A protein surface that mixes charged and nonpolar side chains poses a chemical problem: covering the nonpolar groups is favorable, but any charge or polar group stripped of water along the way needs a new partner. The target here is a HicB family antitoxin from an Acidobacteriota toxin-antitoxin system, and the binder is a 116-residue nanobody with three variable loops, CDR1 to CDR3.

Target sequence: MEYKGFNAKVEYSADDEVFWGRLLGVDDIVTFEGKSVRELKRSMKDSVEFYLDICSRAGQEPRKKFSGKLLLRLTPELHAEIAKAAEASGQSINEWSKRVFQQAVKG

Starting nanobody: QVQLVESGGGLVQPGGRLRLSCAASGFTFRFNAMQWYRQSPGTERELVAAIDSGGGLTDYGDSVKGRFTISRDNAKTTVYLEMNSLKPEDTATYYCSARAGGVQYWGRGTQVTVSS

Folding the sequences together gives this model.
């Protein structure tokens, strides 16, 4: 689940008979609940808006420190092209991609 | 059914203190942030304090910072507002609030009156 660039992990609680979500990539514990997908989406929106408002008023950054780990979703075609490019240069996909990202960030 | 029941309001002298409680039921208390609002006649409700589900992140309205403290007890499904150094301008109906399932719920309120 995603809202305004935040992701949430969704789980089912059998004891409470409810679905619940927890925001990822934040330093605080921000959770929400719903009994349907519709309720979960509304609850996530409300929780994100509430969290952003509190952080803004407190002068706190809403996002967590970066771990240095990055997960990308790519088309299979693009993934294959990156793998070919990395092999041709004698690098792992990770090493090749880091170099490309470093160049792109420096511009 | 979501129920929020406030208690602990009353009449107190300026400089006094009160502790408000809000007993919550009908939703999963530990998964949801809780808030206190207040309203005087002829005004809009204003946020007094907010606390996240884990209790580690709190926020306060500017007029109550340093005097009021919000806390929660997830085992008792209760949120508290400790009010110190009360002033006449703190006179209002105080409401407990929660958002659950995308809906905002309100208690019936408890009256706090600060008067000499």
């Amino acid at each position: 689940m995603e809202y305004k660039g935040f992701n949430a992990k969704v789980e089912y609680s059998a004891d409470d008979e409810v679905f619940w979500g927890r925001l990822l990539g934040v330093d605080d514990i921000v959770t929400f609940e719903g009994k349907s997908v519709r309720e979960l989406k509304r609850s996530m929106k409300d929780s994100v808006e509430f969290y952003l408002d509190i952080c803004s008023r407190a002068g706190q950054e809403p996002r967590k420190k970066f771990s240095g780990k990055l997960l990308l979703r790519l088309t299979p075609e693009l993934h294959a092209e990156i793998a070919k490019a990395a092999e041709a240069s004698g690098q792992s996909i990770n090493e090749w991609s880091k170099r490309v990202f470093q160049q792109a960030v420096k511009g | 059914q979501v129920q929020l029941v406030e208690s602990g309001g009353g009449l107190v002298q300026p400089g006094g203190r009160l502790r408000l409680s809000c007993a919550a039921s009908g939703f999963t208390f530990r998964f949801n942030a809780m808030q206190w609002y207040r309203q005087s006649p002829g005004t809009e409700r204003e946020l007094v304090a907010a606390i996240d589900s884990g209790g580690g992140l709190t926020d306060y309205g500017d007029s109550v910072k340093g005097r009021f403290t919000i806390s929660r007890d997830n085992a008792k499904t209760t949120v508290y507002l400790e009010m110190n150094s009360l002033k006449p301008e703190d006179t209002a109906t105080y409401y407990c609030s929660a958002r659950a399932g995308g809906v905002q719920y309100w208690g019936r309120g408890t009256q706090v009156t600060v008067s000499s």

Residues are numbered sequentially along each chain, not by an antibody scheme. All structures and binding effects are computed rather than measured. The starting design has no reliably modelled position on the target.

## Variant 1: L57F+G101A

With L57F+G101A, the nanobody is predicted to bind worse than the starting design. The changes put an aromatic ring in CDR2 and a methyl group in CDR3. Neither design is placed reliably, so contacts cannot explain the decline, and the starting design is kept.

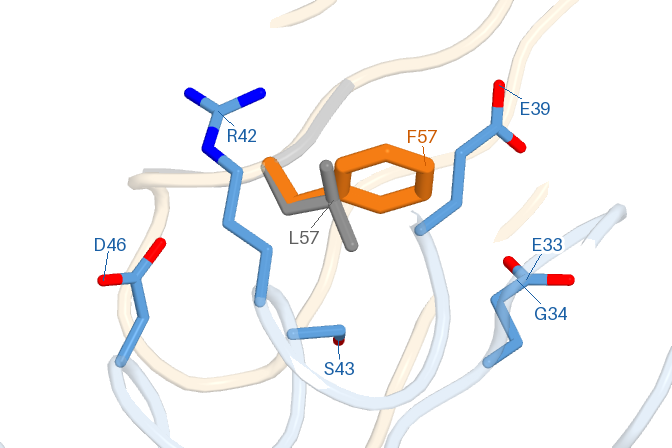
L57F near target Glu33, Glu39 and Arg42, with the old binder laid onto the new pose (old side chain gray, new one orange, target residues blue). Throughout, dashed lines are the polar contacts of just the one model drawn; a bond that most other predictions lack is treated as absent in the text.

## Variant 2: F27H+G102N

Predicted affinity for the F27H+G102N variant goes down. A CDR1 ring becomes more polar and CDR3 loses a flexible glycine. The binding geometry remains uncertain, leaving the cause unknown, and both changes are dropped.

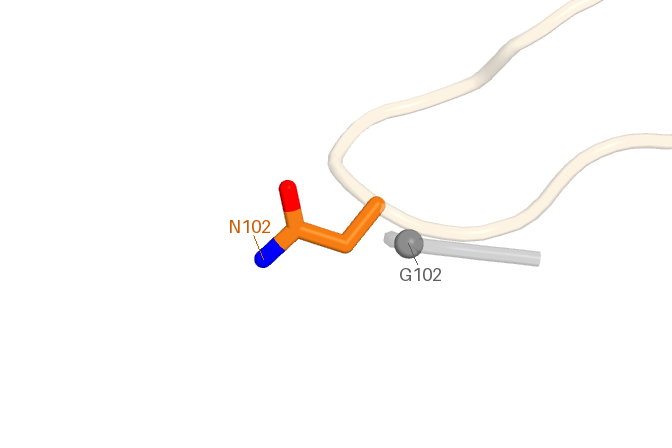
G102N, with the old binder laid onto the new pose and no target residue close enough to draw.

## Variant 3: A33N+G101R

For A33N+G101R, the prediction is improved binding over the starting design. A defined complex now emerges. Binder Asn33 in CDR1 rests against target Phe50, while Arg101 in CDR3 lies along target Glu33 and Glu39, forming a salt bridge with Glu33 and a backbone hydrogen bond to target Ser43.

A long, positive side chain plausibly suits these carboxylates, although the effects of the two changes cannot be separated. Both are carried forward.

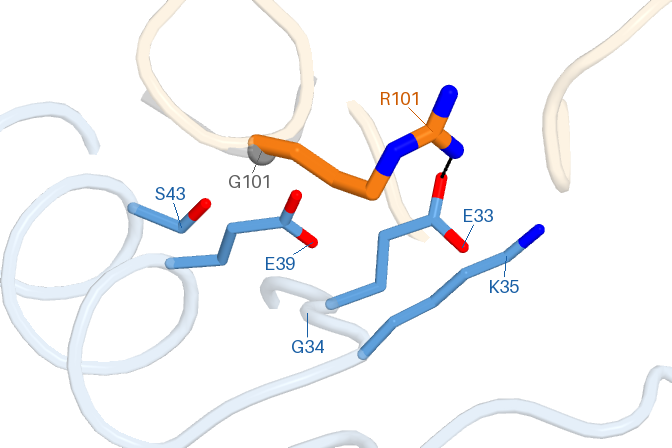
G101R beside target Glu33, Lys35, Glu39 and Ser43.

## Variant 4: T28R+R30H

In silico, the affinity of T28R+R30H falls far below that of the best design so far. Before the changes, binder Thr28 touches target Asp16 and hydrogen-bonds to Glu33, and binder Arg30 forms a salt bridge with Asp16. Afterward, the complex is no longer well defined. Histidine, shorter and mostly neutral, probably cannot replace that bridge, and arginine may not fit where threonine does.

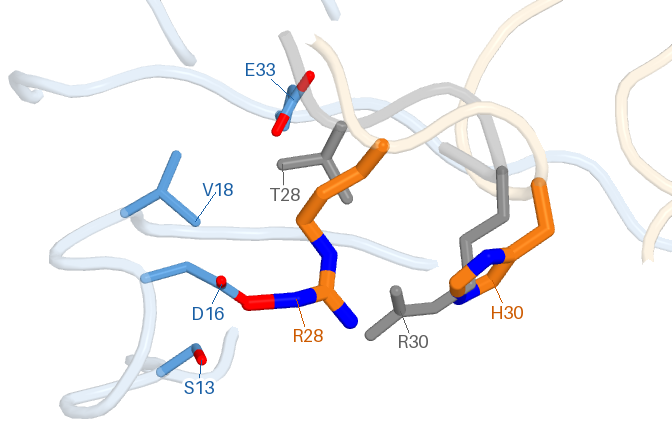
T28R+R30H near target Ser13, Asp16, Val18 and Glu33.

## Variant 5: N32A+Q104R

N32A+Q104R is expected to make the binder inferior to the best design so far. Binder Asn32 in CDR1 hydrogen-bonds to target Glu33, whereas alanine makes no lasting contact. Position 104 in CDR3 has no steady partner with either side chain.

Elsewhere, binder Phe31 gains target Thr31 but loses Val18, and binder Thr28 and Arg101 lose backbone hydrogen bonds. Removing the Asn32 amide is the likelier cause of the decline.

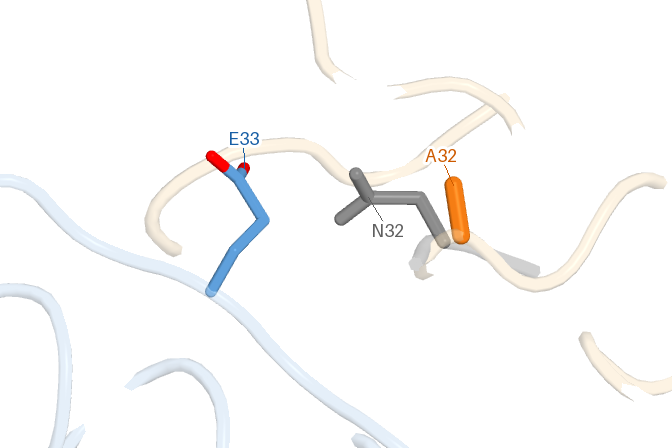
N32A beside target Glu33.

## Variant 6: F27Y+D59E

With F27Y+D59E, computed affinity for the target worsens. In the best design so far, binder Phe27 only grazes target Glu33, while Asp59 in CDR2 lies against target Ile54 and pairs with the charge of Arg57. The variant cannot be placed reliably. Glutamate keeps the charge, so its extra length may be at fault, but so may the new tyrosine hydroxyl.

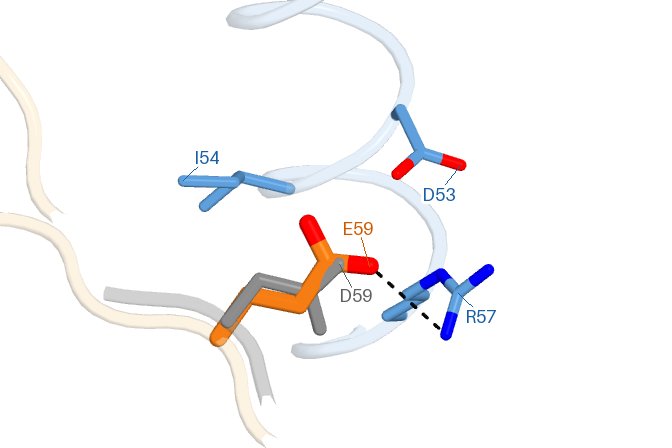
D59E near target Asp53, Ile54 and Arg57.

## Variant 7: N32G+N33L

As for N32G+N33L, the nanobody ends up with weaker predicted binding. The changes remove neighboring CDR1 amides, one bonded to target Glu33 and the other resting on target Phe50, and no clear binding geometry survives. Leucine might seem a natural partner for phenylalanine, but any benefit could be masked by glycine, which sacrifices a hydrogen bond and may loosen the loop.

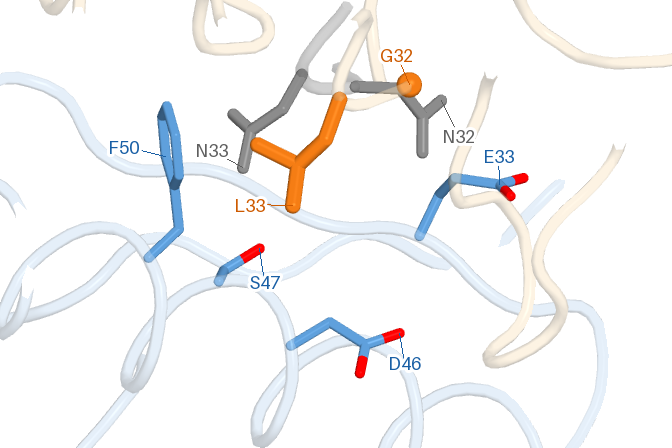
N32G+N33L near target Glu33, Asp46, Ser47 and Phe50.

## Variant 8: R101N+G102Y

Predicted affinity for the R101N+G102Y variant drops. Asparagine cannot reproduce the salt bridge from binder Arg101 to target Glu33, and tyrosine adds a large ring where binder Gly102 skims target Arg42, Ser43 and Asp46. Lost charge and crowding are both plausible, though the variant's position is too uncertain to show either.

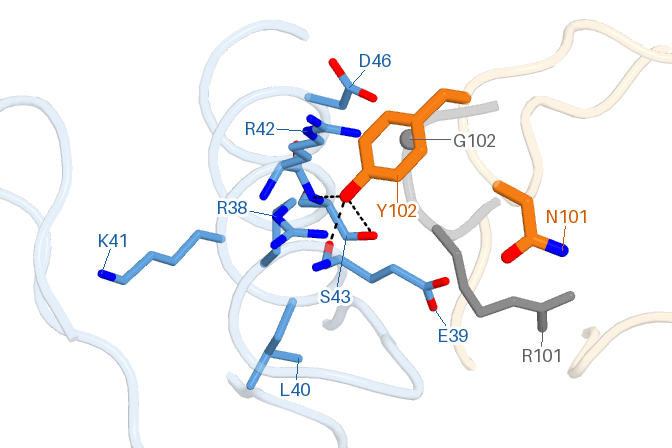
R101N+G102Y near target Glu39, Arg42, Ser43 and Asp46.

## Variant 9: A50V+R99G

For A50V+R99G, the prediction is greatly weakened binding. In the best design so far, binder Ala50 in CDR2 touches target Phe50, and Arg99 in CDR3 forms a salt bridge with target Asp46. The variant has no dependable placement. Glycine removes the charged partner of Asp46, and branched valine may be too bulky beside the ring.

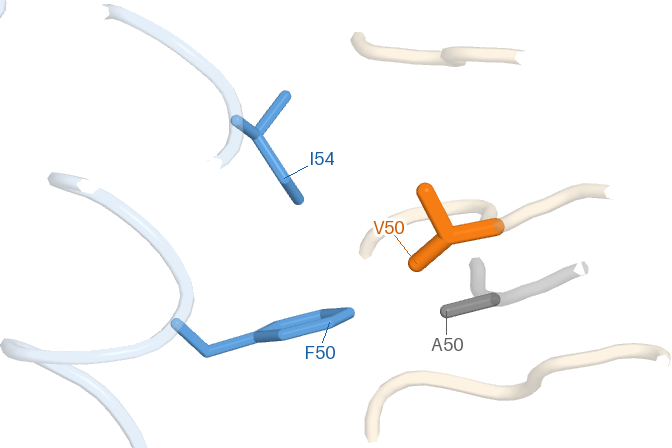
A50V beside target Phe50 and Ile54.

## Variant 10: D52M+A100N

In silico, the affinity of D52M+A100N rises far above that of the best design so far. Binder Asp52 in CDR2 contacts only target Phe50, whereas methionine reaches across Val30, Phe50, Tyr51 and Ile54. In CDR3, Ala100 merely brushes target Ser43, but asparagine hydrogen-bonds to target Glu33.

Binder Phe31 and Gln35 also gain packing, and the Gly102 backbone bonds to target Asp46, while some other contacts with Glu33 lapse. Replacing a carboxylate probably lowers the cost of excluding water from this nonpolar patch, though the new amide may share the credit. Both changes are carried forward.

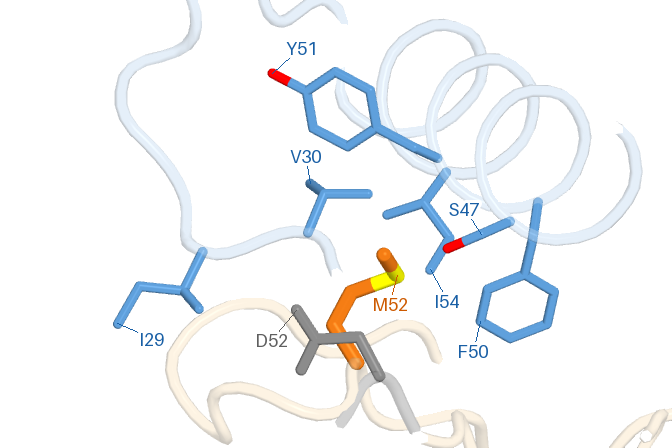
D52M among target Val30, Phe50, Tyr51 and Ile54.

## Variant 11: F31W+D59T

F31W+D59T is expected to give a poorer binder than the best design so far. Binder Phe31 sits against target Val18, Trp20, Thr31 and Glu33. Tryptophan keeps most of this, trading Val18 for a hydrogen bond to Asp16. At binder position 59, threonine still touches target Ile54 but loses the salt bridge to Arg57, a loss the new hydrogen bond may not repay.

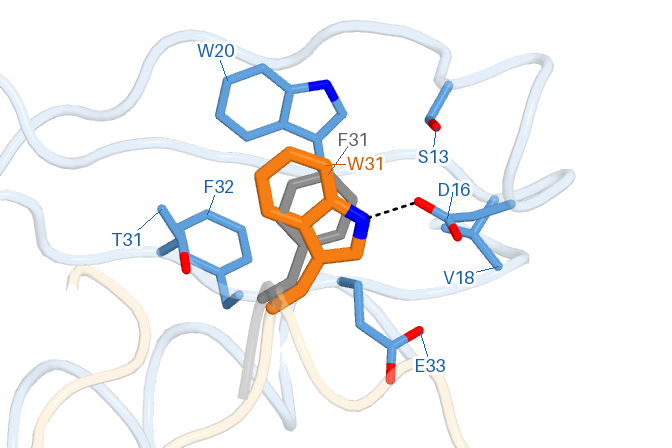
F31W near target Asp16, Val18, Trp20, Thr31 and Glu33.

## Variant 12: N33T+S53T

With N33T+S53T, computed affinity declines. Binder residue 33 stays against target Phe50. In CDR2, Thr53 keeps serine's hydrogen bond to target Thr31 and adds bonds to the backbone of Ile29 and Thr31, but binder Phe31 loses its own backbone bond to Thr31. The branched side chains may shift the loops, so that a local gain carries a cost nearby.

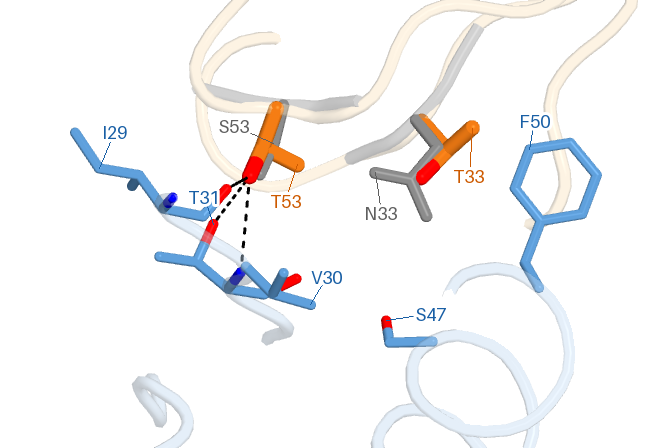
N33T+S53T near target Ile29, Val30, Thr31 and Phe50.

## Variant 13: F31P+R101Y

As for F31P+R101Y, the nanobody is predicted to bind far worse, and its position becomes uncertain. Proline has neither the ring that binder Phe31 lays against target Val18 and Trp20 nor a backbone NH. Tyrosine lacks the charge with which binder Arg101 now pairs with target Glu33 and Glu39. Anchors in CDR1 and CDR3 are probably lost together.

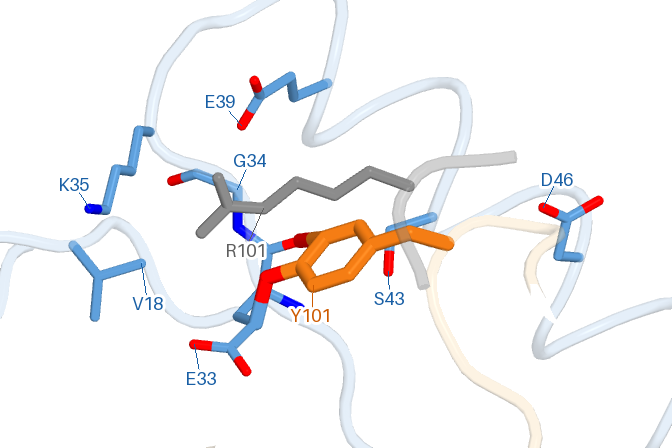
R101Y near target Glu33, Lys35, Glu39 and Ser43.

## Variant 14: S53D+R101D

Predicted affinity for the S53D+R101D variant falls sharply. Binder Asp101 finds a salt bridge with target Arg42, but forfeits those to the glutamates and sits close to the like charge of Glu39. Binder Asp53 still hydrogen-bonds to target Thr31 and now touches Val30, while binder Phe31 loses its backbone bond and Thr28 regains its own. Charge reversal is the readiest explanation, perhaps compounded by a carboxylate beside valine.

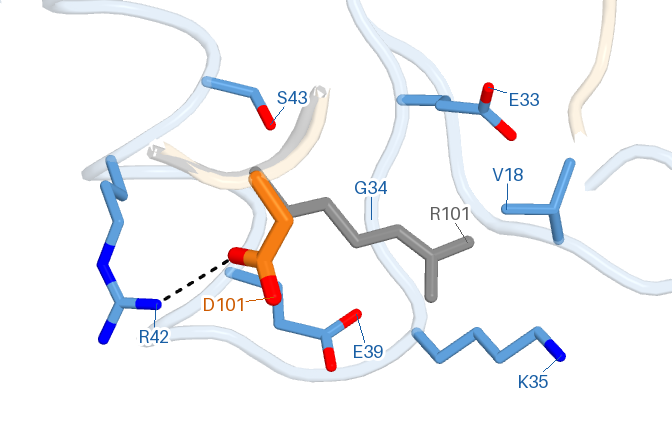
R101D near target Glu33, Lys35, Glu39 and Arg42.

## Variant 15: R30E+N33L

For R30E+N33L, the prediction is much weaker binding than the best design so far. Glutamate puts a negative charge where binder Arg30 pairs with target Asp16, and leucine again replaces the asparagine on target Phe50. Repulsion is plausible, but no trustworthy complex is available, and leucine may contribute.

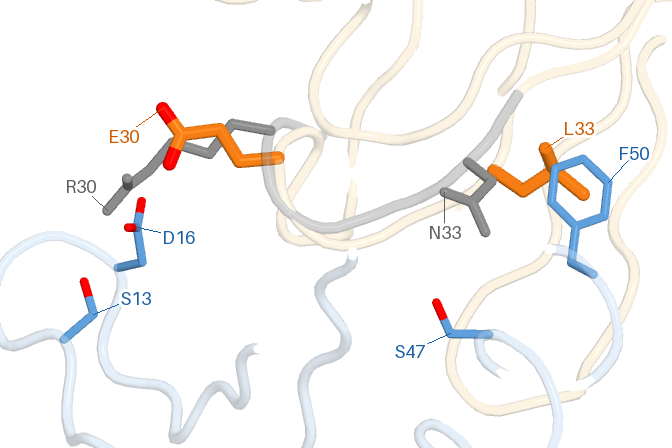
R30E+N33L near target Asp16, Ser47 and Phe50, with the variant laid onto the earlier design's pose.

## Variant 16: S53G+G102A

In silico, the affinity of S53G+G102A declines steeply. Without its hydroxyl, binder residue 53 loses the hydrogen bond to target Thr31 and scarcely reaches it. Binder Ala102 touches target Arg42 but lacks glycine's backbone bond to Asp46. Renewed packing of binder Arg101 on target Glu33 apparently does not compensate, and altered loop flexibility may add to the penalty.

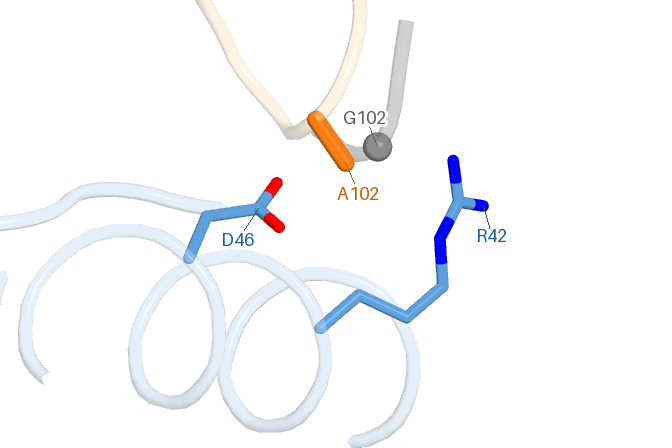
G102A beside target Arg42 and Asp46.

## Variant 17: M52L+L57K

M52L+L57K is expected to make the binder superior to the best design so far. Binder Leu52 retains methionine's nonpolar contacts and also reaches target Asp28. Binder Leu57 lies against target Asp28, Tyr51 and Ile54. Lysine there gives up Tyr51 but touches Cys55, forms a salt bridge with Asp28 and hydrogen-bonds to Gln60.

Lysine plausibly suits the edge of this patch because its hydrocarbon stem can pack while its tip meets polar groups. Binder Thr28, Ser53 and Gly54 also gain hydrogen bonds involving backbone, while Phe31 loses target Val18 and Gly102 its bond to target Asp46. Both changes are kept, and neither can be credited alone.

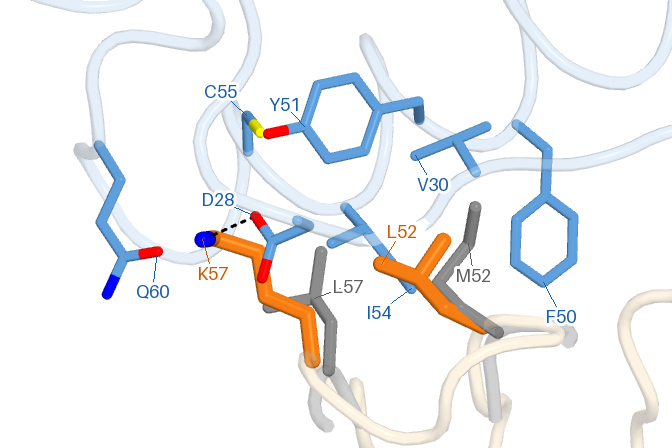
M52L+L57K among target Asp28, Val30, Phe50, Tyr51, Ile54 and Gln60.

## What the predictions favor

Variant 17 is the best design overall. It carries A33N+D52L+L57K+A100N+G101R, has a confidently modelled interface and is predicted to bind far better than the start.

Final nanobody: QVQLVESGGGLVQPGGRLRLSCAASGFTFRFNNMQWYRQSPGTERELVAAILSGGGKTDYGDSVKGRFTISRDNAKTTVYLEMNSLKPEDTATYYCSARNRGVQYWGRGTQVTVSS

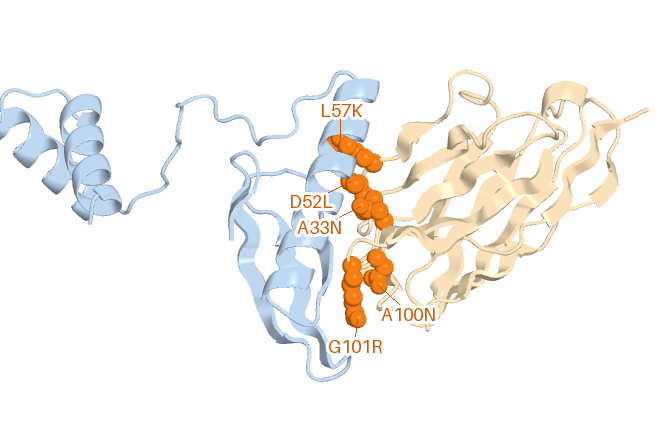
The final complex, with the target pale blue, the binder pale orange and side chains that differ from the start as orange spheres.

Because the changes come in pairs, preferences at single positions are inferences. The predictions favor covering the target's Val30, Phe50, Tyr51 and Ile54 patch with a nonpolar side chain, leucine or methionine, at binder position 52, and keeping binder Phe31 against target Trp20.

Around this packing they favor complementary charges: binder Arg30 for target Asp16, Lys57 for Asp28, Arg99 for Asp46, Arg101 for Glu33 and Glu39, and Asp59 for Arg57. Compact polar side chains complete the interface, with binder Thr28, Asn32 and Asn100 bonding to target Glu33, and binder Ser53 to target Thr31.

The predictions disfavor removing or reversing those charges, stripping away the hydrogen-bonding groups, and replacing binder Gly102 with anything tried. Variants with leucine or threonine at binder position 33, or valine at 50, also fare worse, so nonpolar bulk is best reserved for the position that reaches across the patch.